Nanobody substitutions against a LytR/AlgR family regulator

The target is a LytR/AlgR family transcriptional regulator from Eubacteriales, or possibly one domain of it.

Target sequence: MKLICREGDVNLTKDNFVYAESELHYVSIWVLENDALQKYSLRITLDGLEKQITVSDIWRIHKSFLVNATYVKAIRRYGVNLTTGNILSVSRAKYNAIQQKYTEYNRKICK

Starting nanobody (VHH): EVQLVESGGGLVQAGGSLRLSCAASGFTISKALMYWYRQAPGKEREWVAAIDASGITQYADSVKGRFTISRDNSKNTVYLQMNSLKPEDTAVYYCNVWVRETPNLIRGYWGQGTQVTVSS

This is the structural model for those sequences.
């Protein structure tokens, strides 16, 4: 899935998309390249990006965050811990639903 | 320069204990989410434990109740206390941290690893 970003073109895969966050006028996408997360910027809404991403299991954990389920390490009341060291806010209203998604996702990959 | 150095590995009989250390330099562990991973021969690296900046800990199901992650901020060091060791715990153990280096870049760092061998 190719995205045209301010910093250049990026090909999103199921393995390199880690998370996206909403900024004032753009969305930041954090892409894993080797052992580094690199930020890319798009003039799009987070809702628009959520509808376009088909390469991985994407969870909307907050009005400001989309996360690739592959990188979720833990889900706490105050945040979602990623394997890349980030802690992202989770909406209070979404917490139970995201916990259920996490449980179901782990059941599927353990089969 | 960020560096992680693991130590404390060795040979131990099943049921025994070891304490691993991860000495960190180039950043302050008190503000970081620190991880332990392990890799057994012929297997993929797997997550073992985590400790966040608030001191909240998490563990893989395979080690819960047997392993304890902790830290000493004054020594900039993270520990893994491993009790009731089993042969399946045999692996190279690595510590890992992700550090924001610029507003646009977060980099992962790994230590060299320390070998743990559990004999039956």
């Amino acid at each position: 899935m190719k995205l045209i970003c301010r910093e250049g073109d990026v090909n999103l895969t199921k393995d390199n998309f880690v998370y996206a966050e909403s900024e004032l006028h753009y969305v930041s996408i954090w892409v894993l390249e080797n052992d580094a997360l690199q930020k890319y910027s798009l003039r799009i809404t987070l809702d628009g990006l959520e509808k376009q991403i088909t390469v991985s299991d994407i969870w909307r954990i907050h009005k400001s965050f989309l996360v690739n389920a592959t990188y979720v390490k833990a889900i706490r009341r105050y945040g979602v811990n990623l394997t890349t060291g980030n802690i992202l806010s989770v909406s209070r209203a979404k917490y139970n639903a995201i916990q259920q998604k996490y449980t179901e996702y782990n059941r599927k990959i353990c089969k | 320069e960020v560096q992680l150095v693991e130590s404390g590995g060795g040979l131990v009989q099943a049921g025994g204990s070891l304490r691993l250390s991860c000495a960190a330099s180039g950043f302050t562990i008190s503000k970081a989410l620190m991880y332990w991973y392990r890799q057994a021969p012929g297997k993929e690296r797997e997550w073992v434990a985590a400790i966040d900046a608030s001191g909240i800990t998490q563990y893989a199901d395979s080690v819960k109740g047997r392993f304890t992650i902790s830290r000493d901020n004054s020594k900039n060091t993270v520990y893994l206390q491993m009790n009731s060791l089993k042969p399946e715990d045999t692996a190279v153990y690595y510590c890992n941290v992700w550090v924001r280096e610029t507003p646009n870049l977060i980099r992962g760092y790994w230590g060299q690893g320390t070998q743990v061998t559990v004999s039956s």

The site consists mainly of strands and adjoining loops in two stretches of the target, W30 to K39 and K73 to I87. All structures and binding effects described here are computed predictions, not measurements. Numbering is sequential along each chain and follows no antibody scheme. Each candidate is made from, and compared with, the reference: the best design so far, initially the starting nanobody. Substitutions are always in the binder.

1. I106->M and G108->Y alter CDR3, where I106 rests against target W30 and L37, and the two positions form backbone hydrogen bonds with target L37 and D35, respectively. According to the structural model, the pair greatly decreases binding. The nanobody can no longer be placed reliably. Disturbed backbone pairing is a possible cause, but neither substitution can be singled out.

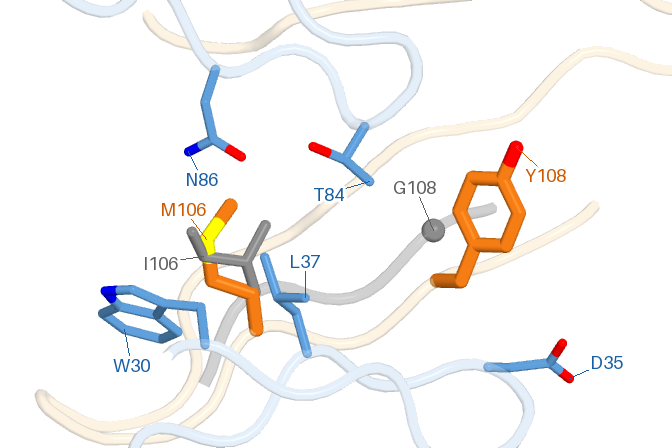
I106->M and G108->Y, with old side chains in gray, new ones in orange, and target W30, D35, L37, T84 and N86 in blue. In every panel, a dashed line is a polar contact in that particular model; some don't hold up in repeat predictions, and the text doesn't count them.

2. W98->L accompanies I106->Y in CDR3. W98 touches target L32, D35, A36 and T84 and hydrogen-bonds to the T83 backbone, while I106 covers target W30 and L37. The predicted binding outlook is strongly negative, and no dependable bound arrangement emerges. Leucine probably cannot bridge both target stretches as tryptophan does, though the tyrosine may also fit poorly.

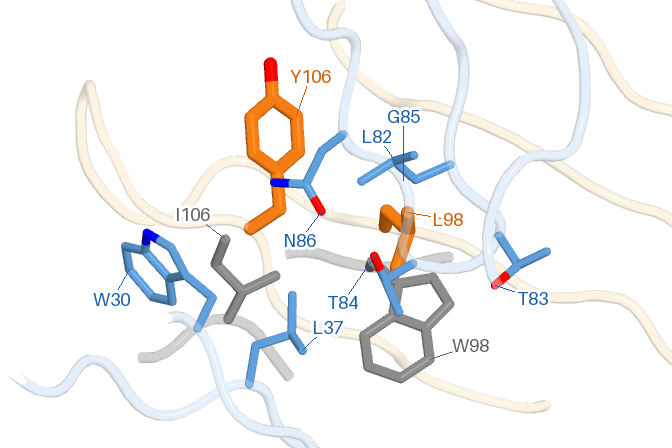
W98->L and I106->Y, superimposed on the reference pose, near target W30, L37, T83 and T84.

3. Y35->R replaces a CDR1 tyrosine that hydrogen-bonds to the backbone of target L82 and lies against G85. Modelled target engagement is reduced relative to the reference. Arginine bonds to the target L82 and T83 backbones and touches T83, so the contacts do not explain the decline. Partly burying a charge may cost more than those bonds return.

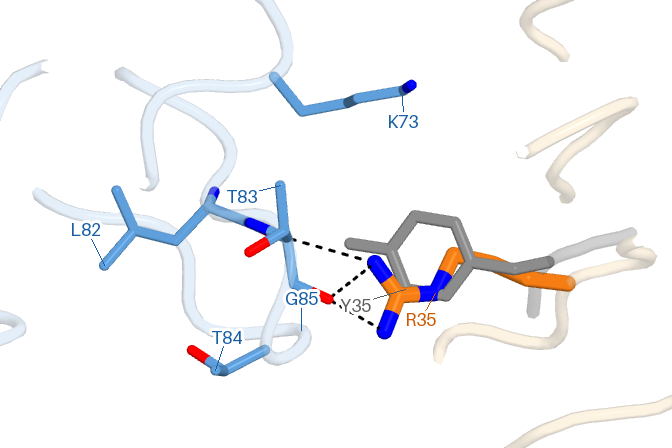
Y35->R beside target K73 and L82 to G85.

4. Consider R107->G, which removes a CDR3 side chain that contacts target A36. It is predicted to hurt binding badly, and the complex becomes uncertain. So modest a contact hardly accounts for this. Arginine may support the loop's shape or supply useful charge, and glycine may make the loop too flexible.

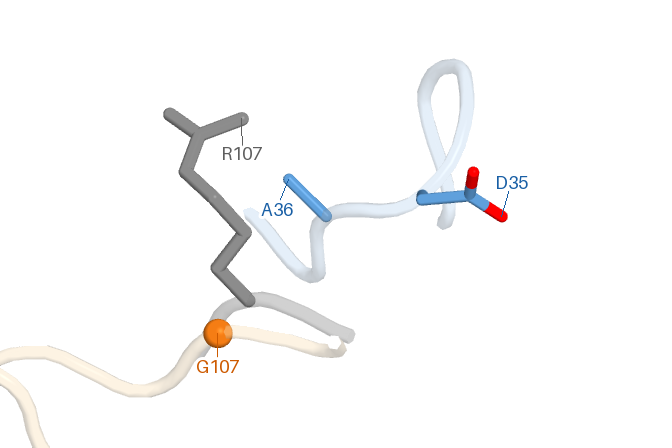
R107->G, superimposed on the reference pose, with target D35 and A36.

5. Y35->T shortens the side chain facing target L82 and G85, and T57->D changes a CDR2 residue that grazes target R76. The structural model leaves binding about the same, so the reference stays. Neither new residue keeps a steady target contact, suggesting that the tyrosine's contacts are dispensable in this setting.

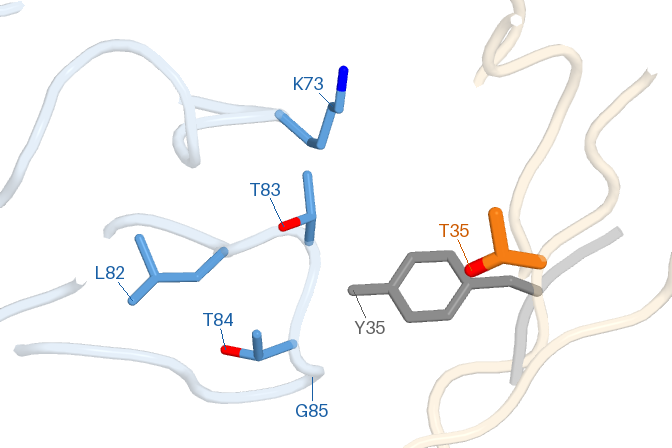
Y35->T with target K73 and L82 to G85.

6. Y35->Q and G108->N replace the tyrosine at target L82 and G85 and the glycine paired with the target D35 backbone. The computed outlook for binding is neutral, and neither is kept. Q35 hydrogen-bonds to target K73, while N108 retains the backbone bond and rests against D35. Position 108 evidently has room for a side chain.

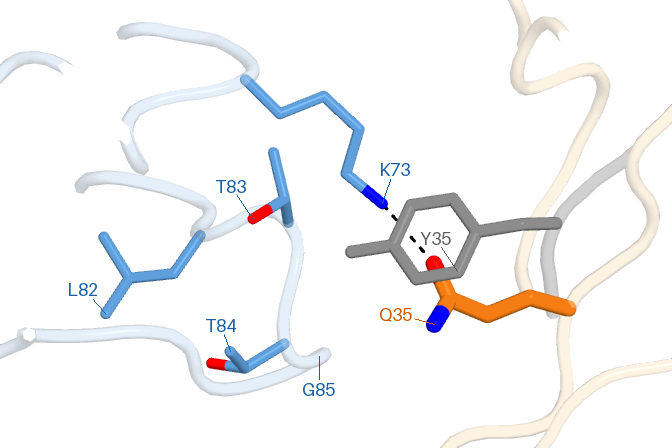
Y35->Q near target K73, L82 and G85.

7. L33->Y and Y35->N change CDR1 residues that both touch target G85, with Y35 also bonding to L82. Predicted engagement is comparable to the reference, which is retained. Y33 hydrogen-bonds to target N81 and contacts N81, G85 and I87. Binder N35 bonds to target K73, and binder D52 gains a salt bridge to target R76. These new polar contacts may only repay the cost of displacing water.

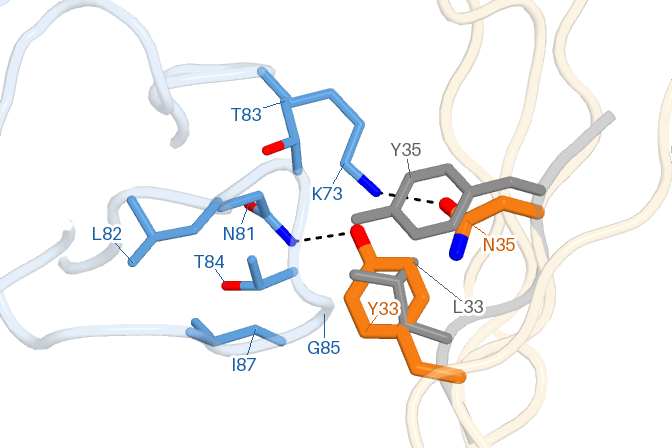
L33->Y and Y35->N with target K73, N81, G85 and I87.

8. Take G108->R, at the CDR3 position that meets target D35 only through its backbone. It is predicted to help binding and enters the reference. Arginine keeps that bond, lies against D35 and forms a salt bridge with it, so a positive charge probably suits this acidic loop residue. Meanwhile, binder Y35 shifts its hydrogen bond from the target L82 backbone to that of T83 and leaves G85.

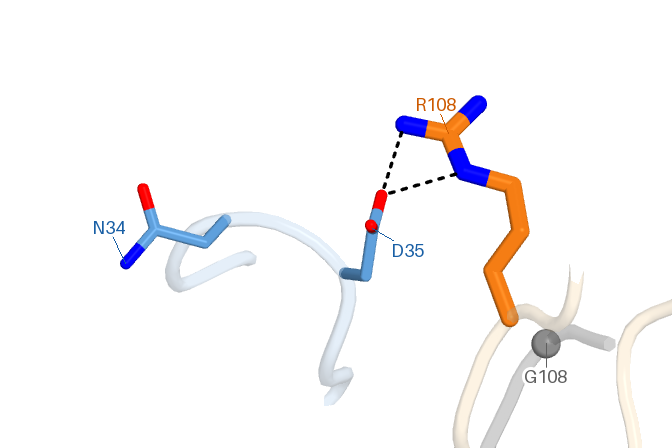
G108->R beside target N34 and D35.

9. A53->P changes a CDR2 alanine with no consistent target contact. According to the model, binding is essentially unaffected, and the reference keeps alanine. Proline makes no consistent contact either, and any stiffening of the loop appears to bring no benefit here.

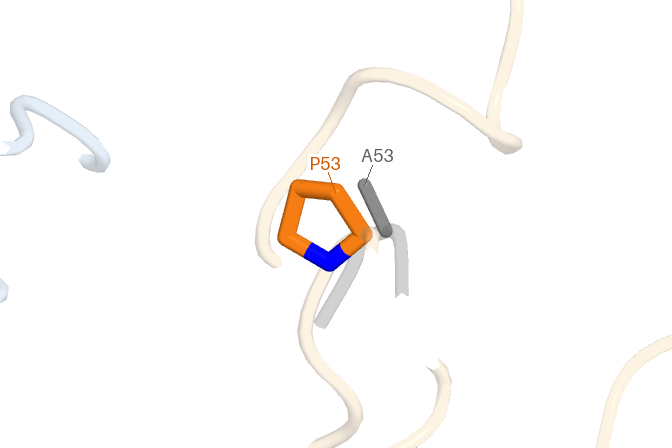
A53->P, with no target residue near enough to be drawn.

10. S54->W and I56->Y put aromatic rings in CDR2, where S54 has no stable contact and I56 only brushes target R76. The predicted binding outlook is positive, and both join R108 in the reference. W54 lies against target Y78 and I87, Y56 meets target R76 and Y78, and binder D52 gains a hydrogen bond to Y78. The larger side chains probably cover surface that was out of reach, although their shares cannot be separated.

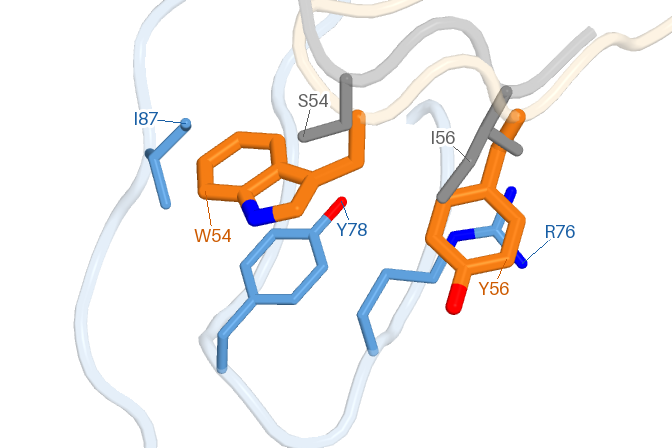
S54->W and I56->Y with target R76, Y78 and I87.

11. P103->H and R108->I alter CDR3. P103 lightly touches target W30 and K39, and R108 contacts target D35, though its salt bridge is not evident in this reference. Modelled engagement is reduced. H103 remains peripheral and I108 keeps the backbone bond and packing, but binder W98 trades target D35 and A36 for T83. Losing the charge near D35 is a plausible cause, as is losing proline's rigidity.

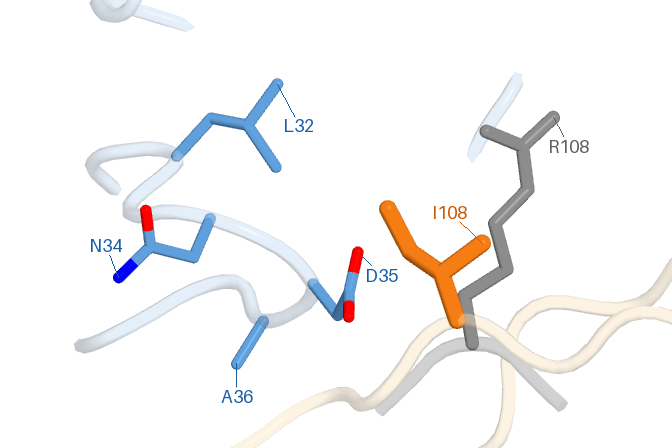
R108->I near target L32, N34, D35 and A36.

12. Now take Y35->W, where the tyrosine currently touches target K73 and T83 and bonds to the T83 backbone. It makes no clear difference to predicted binding and is not adopted. Tryptophan keeps the packing without the hydrogen bond. Binder W98 gains contact with target G85 and binder W110 bonds to target D35, while binder L33 leaves target T83. These changes may cancel.

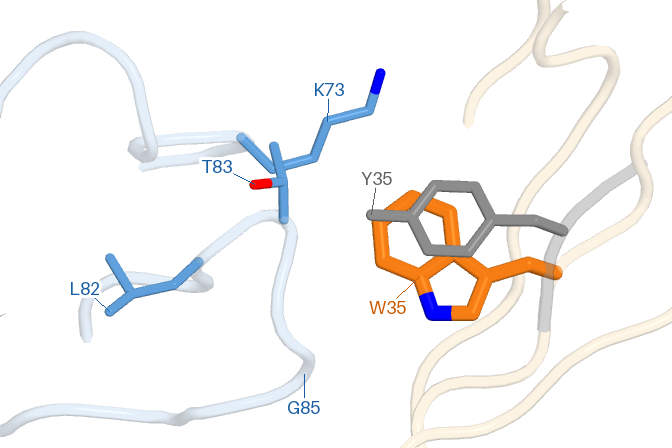
Y35->W beside target K73, L82, T83 and G85.

13. Y35->I and R108->L put aliphatic side chains in place of the tyrosine at target K73 and T83 and the arginine at target D35. In the structural model, binding decreases. I35 scarcely reaches T83, L108 preserves the backbone bond and packing with D35, and binder W98 gains target L37. As in candidate 11, a hydrophobic residue seems a poorer partner for D35, but again it is not tested alone.

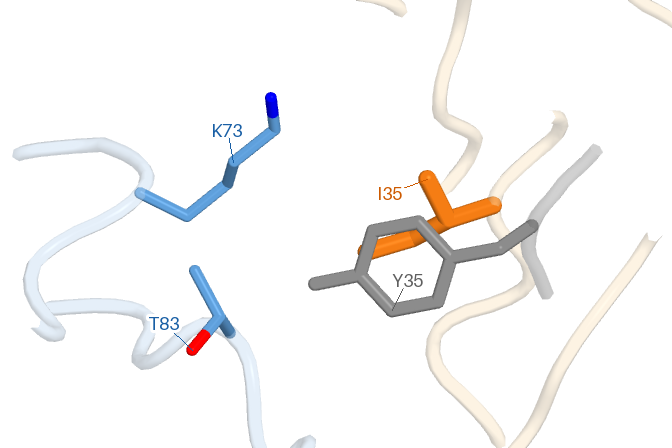
Y35->I with target K73 and T83.

14. Y35->S removes the ring from target K73 and T83, and N104->I replaces a CDR3 residue that hydrogen-bonds with target Q38 and K39. The computed binding outlook is strongly negative. S35 has no lasting contact. I104 keeps its backbone pairing and packing with K39 but loses the other bonds to K39 and Q38. Since small residues at 35 are tolerated in candidates 5 and 7, the lost asparagine is the likelier cause.

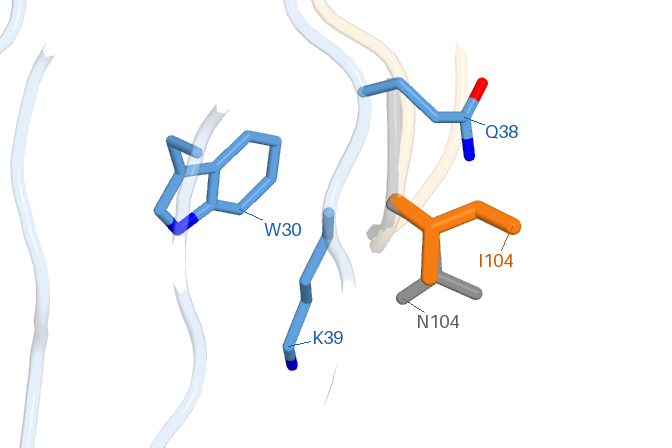
N104->I near target W30, Q38 and K39.

15. Y35->L and I106->V shrink the side chains at target K73 and T83 and at target W30 and L37, respectively. Predicted engagement falls far below the reference. L35 only skims T83, and V106 holds L37 but no longer reaches W30. Binder W98 also loses target D35, while binder Q58 gains target A74. Isoleucine's extra carbon may be needed to cover W30, although L35 could share the blame.

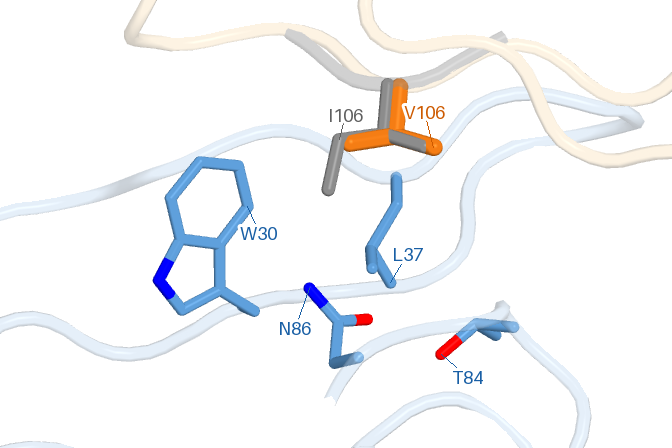
I106->V with target W30, L37, T84 and N86.

16. Consider A53->P with W54->S in CDR2, where A53 has no steady partner and W54 lies against target Y78 and I87. The pair is predicted to help binding, and this candidate becomes the reference. P53 now contacts target I87 and S54 hydrogen-bonds to target R76. Binder D52 exchanges its bond to target Y78 for a salt bridge with R76. In CDR1, L33 moves from target T83 to N81, and Y35 leaves target K73 and regains the L82 backbone. The same P53 and S54 are neutral in candidate 9, so the benefit probably depends on Y56, perhaps through a better-seated loop.

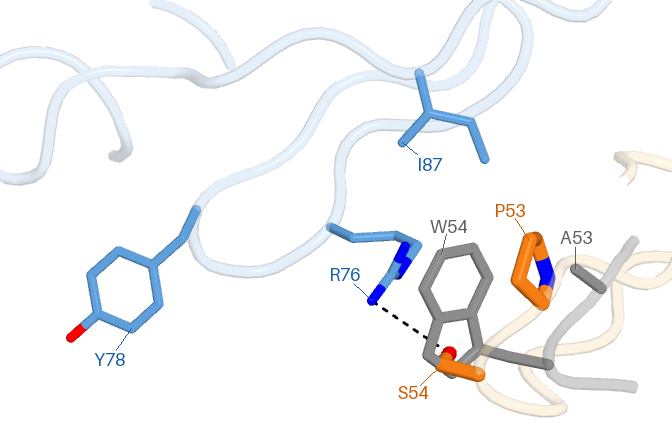
A53->P and W54->S with target R76, Y78 and I87.

17. Y35->N comes with R107->E. Y35 now bonds to the target L82 and G85 backbones and touches T83, whereas R107 only grazes target D35 and A36. According to the model, binding decreases sharply, with no trustworthy placement of the nanobody. Candidates 4 and 7 point toward R107->E as the cause, possibly through repulsion from D35 or lost loop support, though it is not isolated here.

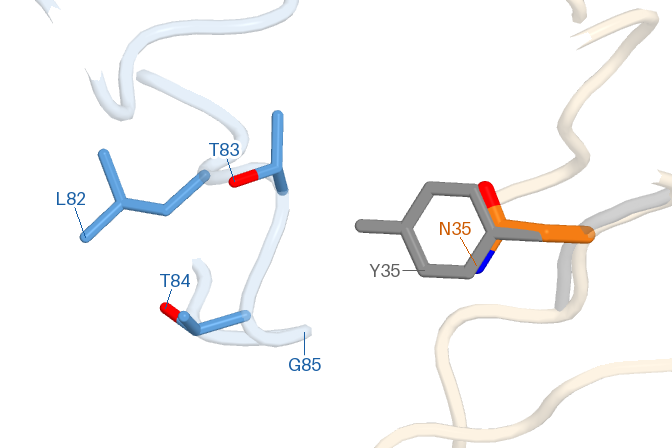
Y35->N, superimposed on the reference pose, near target L82 to G85.

The best design overall is candidate 16, which differs from the start by A53->P, I56->Y and G108->R. Its predicted binding is far better than that of the starting nanobody, and its interface is modelled with confidence.

Final sequence: EVQLVESGGGLVQAGGSLRLSCAASGFTISKALMYWYRQAPGKEREWVAAIDPSGYTQYADSVKGRFTISRDNSKNTVYLQMNSLKPEDTAVYYCNVWVRETPNLIRRYWGQGTQVTVSS

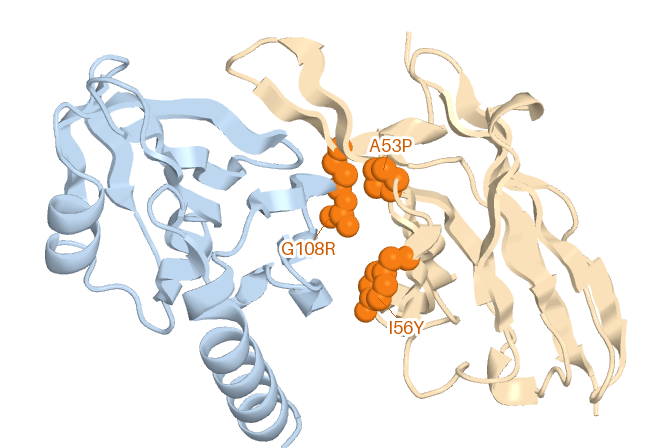
The whole final complex, with the target in pale blue, the binder in pale orange, and side chains that differ from the start as orange spheres.

The predictions favor a binder whose CDR3 pairs its backbone with target K39, L37 and D35 through positions 104, 106 and 108. The preferred side chains are a hydrogen-bonding asparagine at 104, an isoleucine long enough to reach target W30 at 106, and arginine at 108. Tryptophan at 98 spans both target stretches, and arginine at 107 appears important despite little direct contact. The evidence for 98, 104 and 106 comes only from paired substitutions.

In CDR2, the predictions favor a combination: acidic D52, small polar S54 and aromatic Y56 around target R76, with P53 against target I87. Binder position 35 seems fairly permissive, although no replacement shows an advantage over tyrosine. The changes to avoid are arginine at 35, glycine at 107 and, less certainly, an acid at 107, hydrophobic residues at 104 or 108, and replacement of W98 or I106.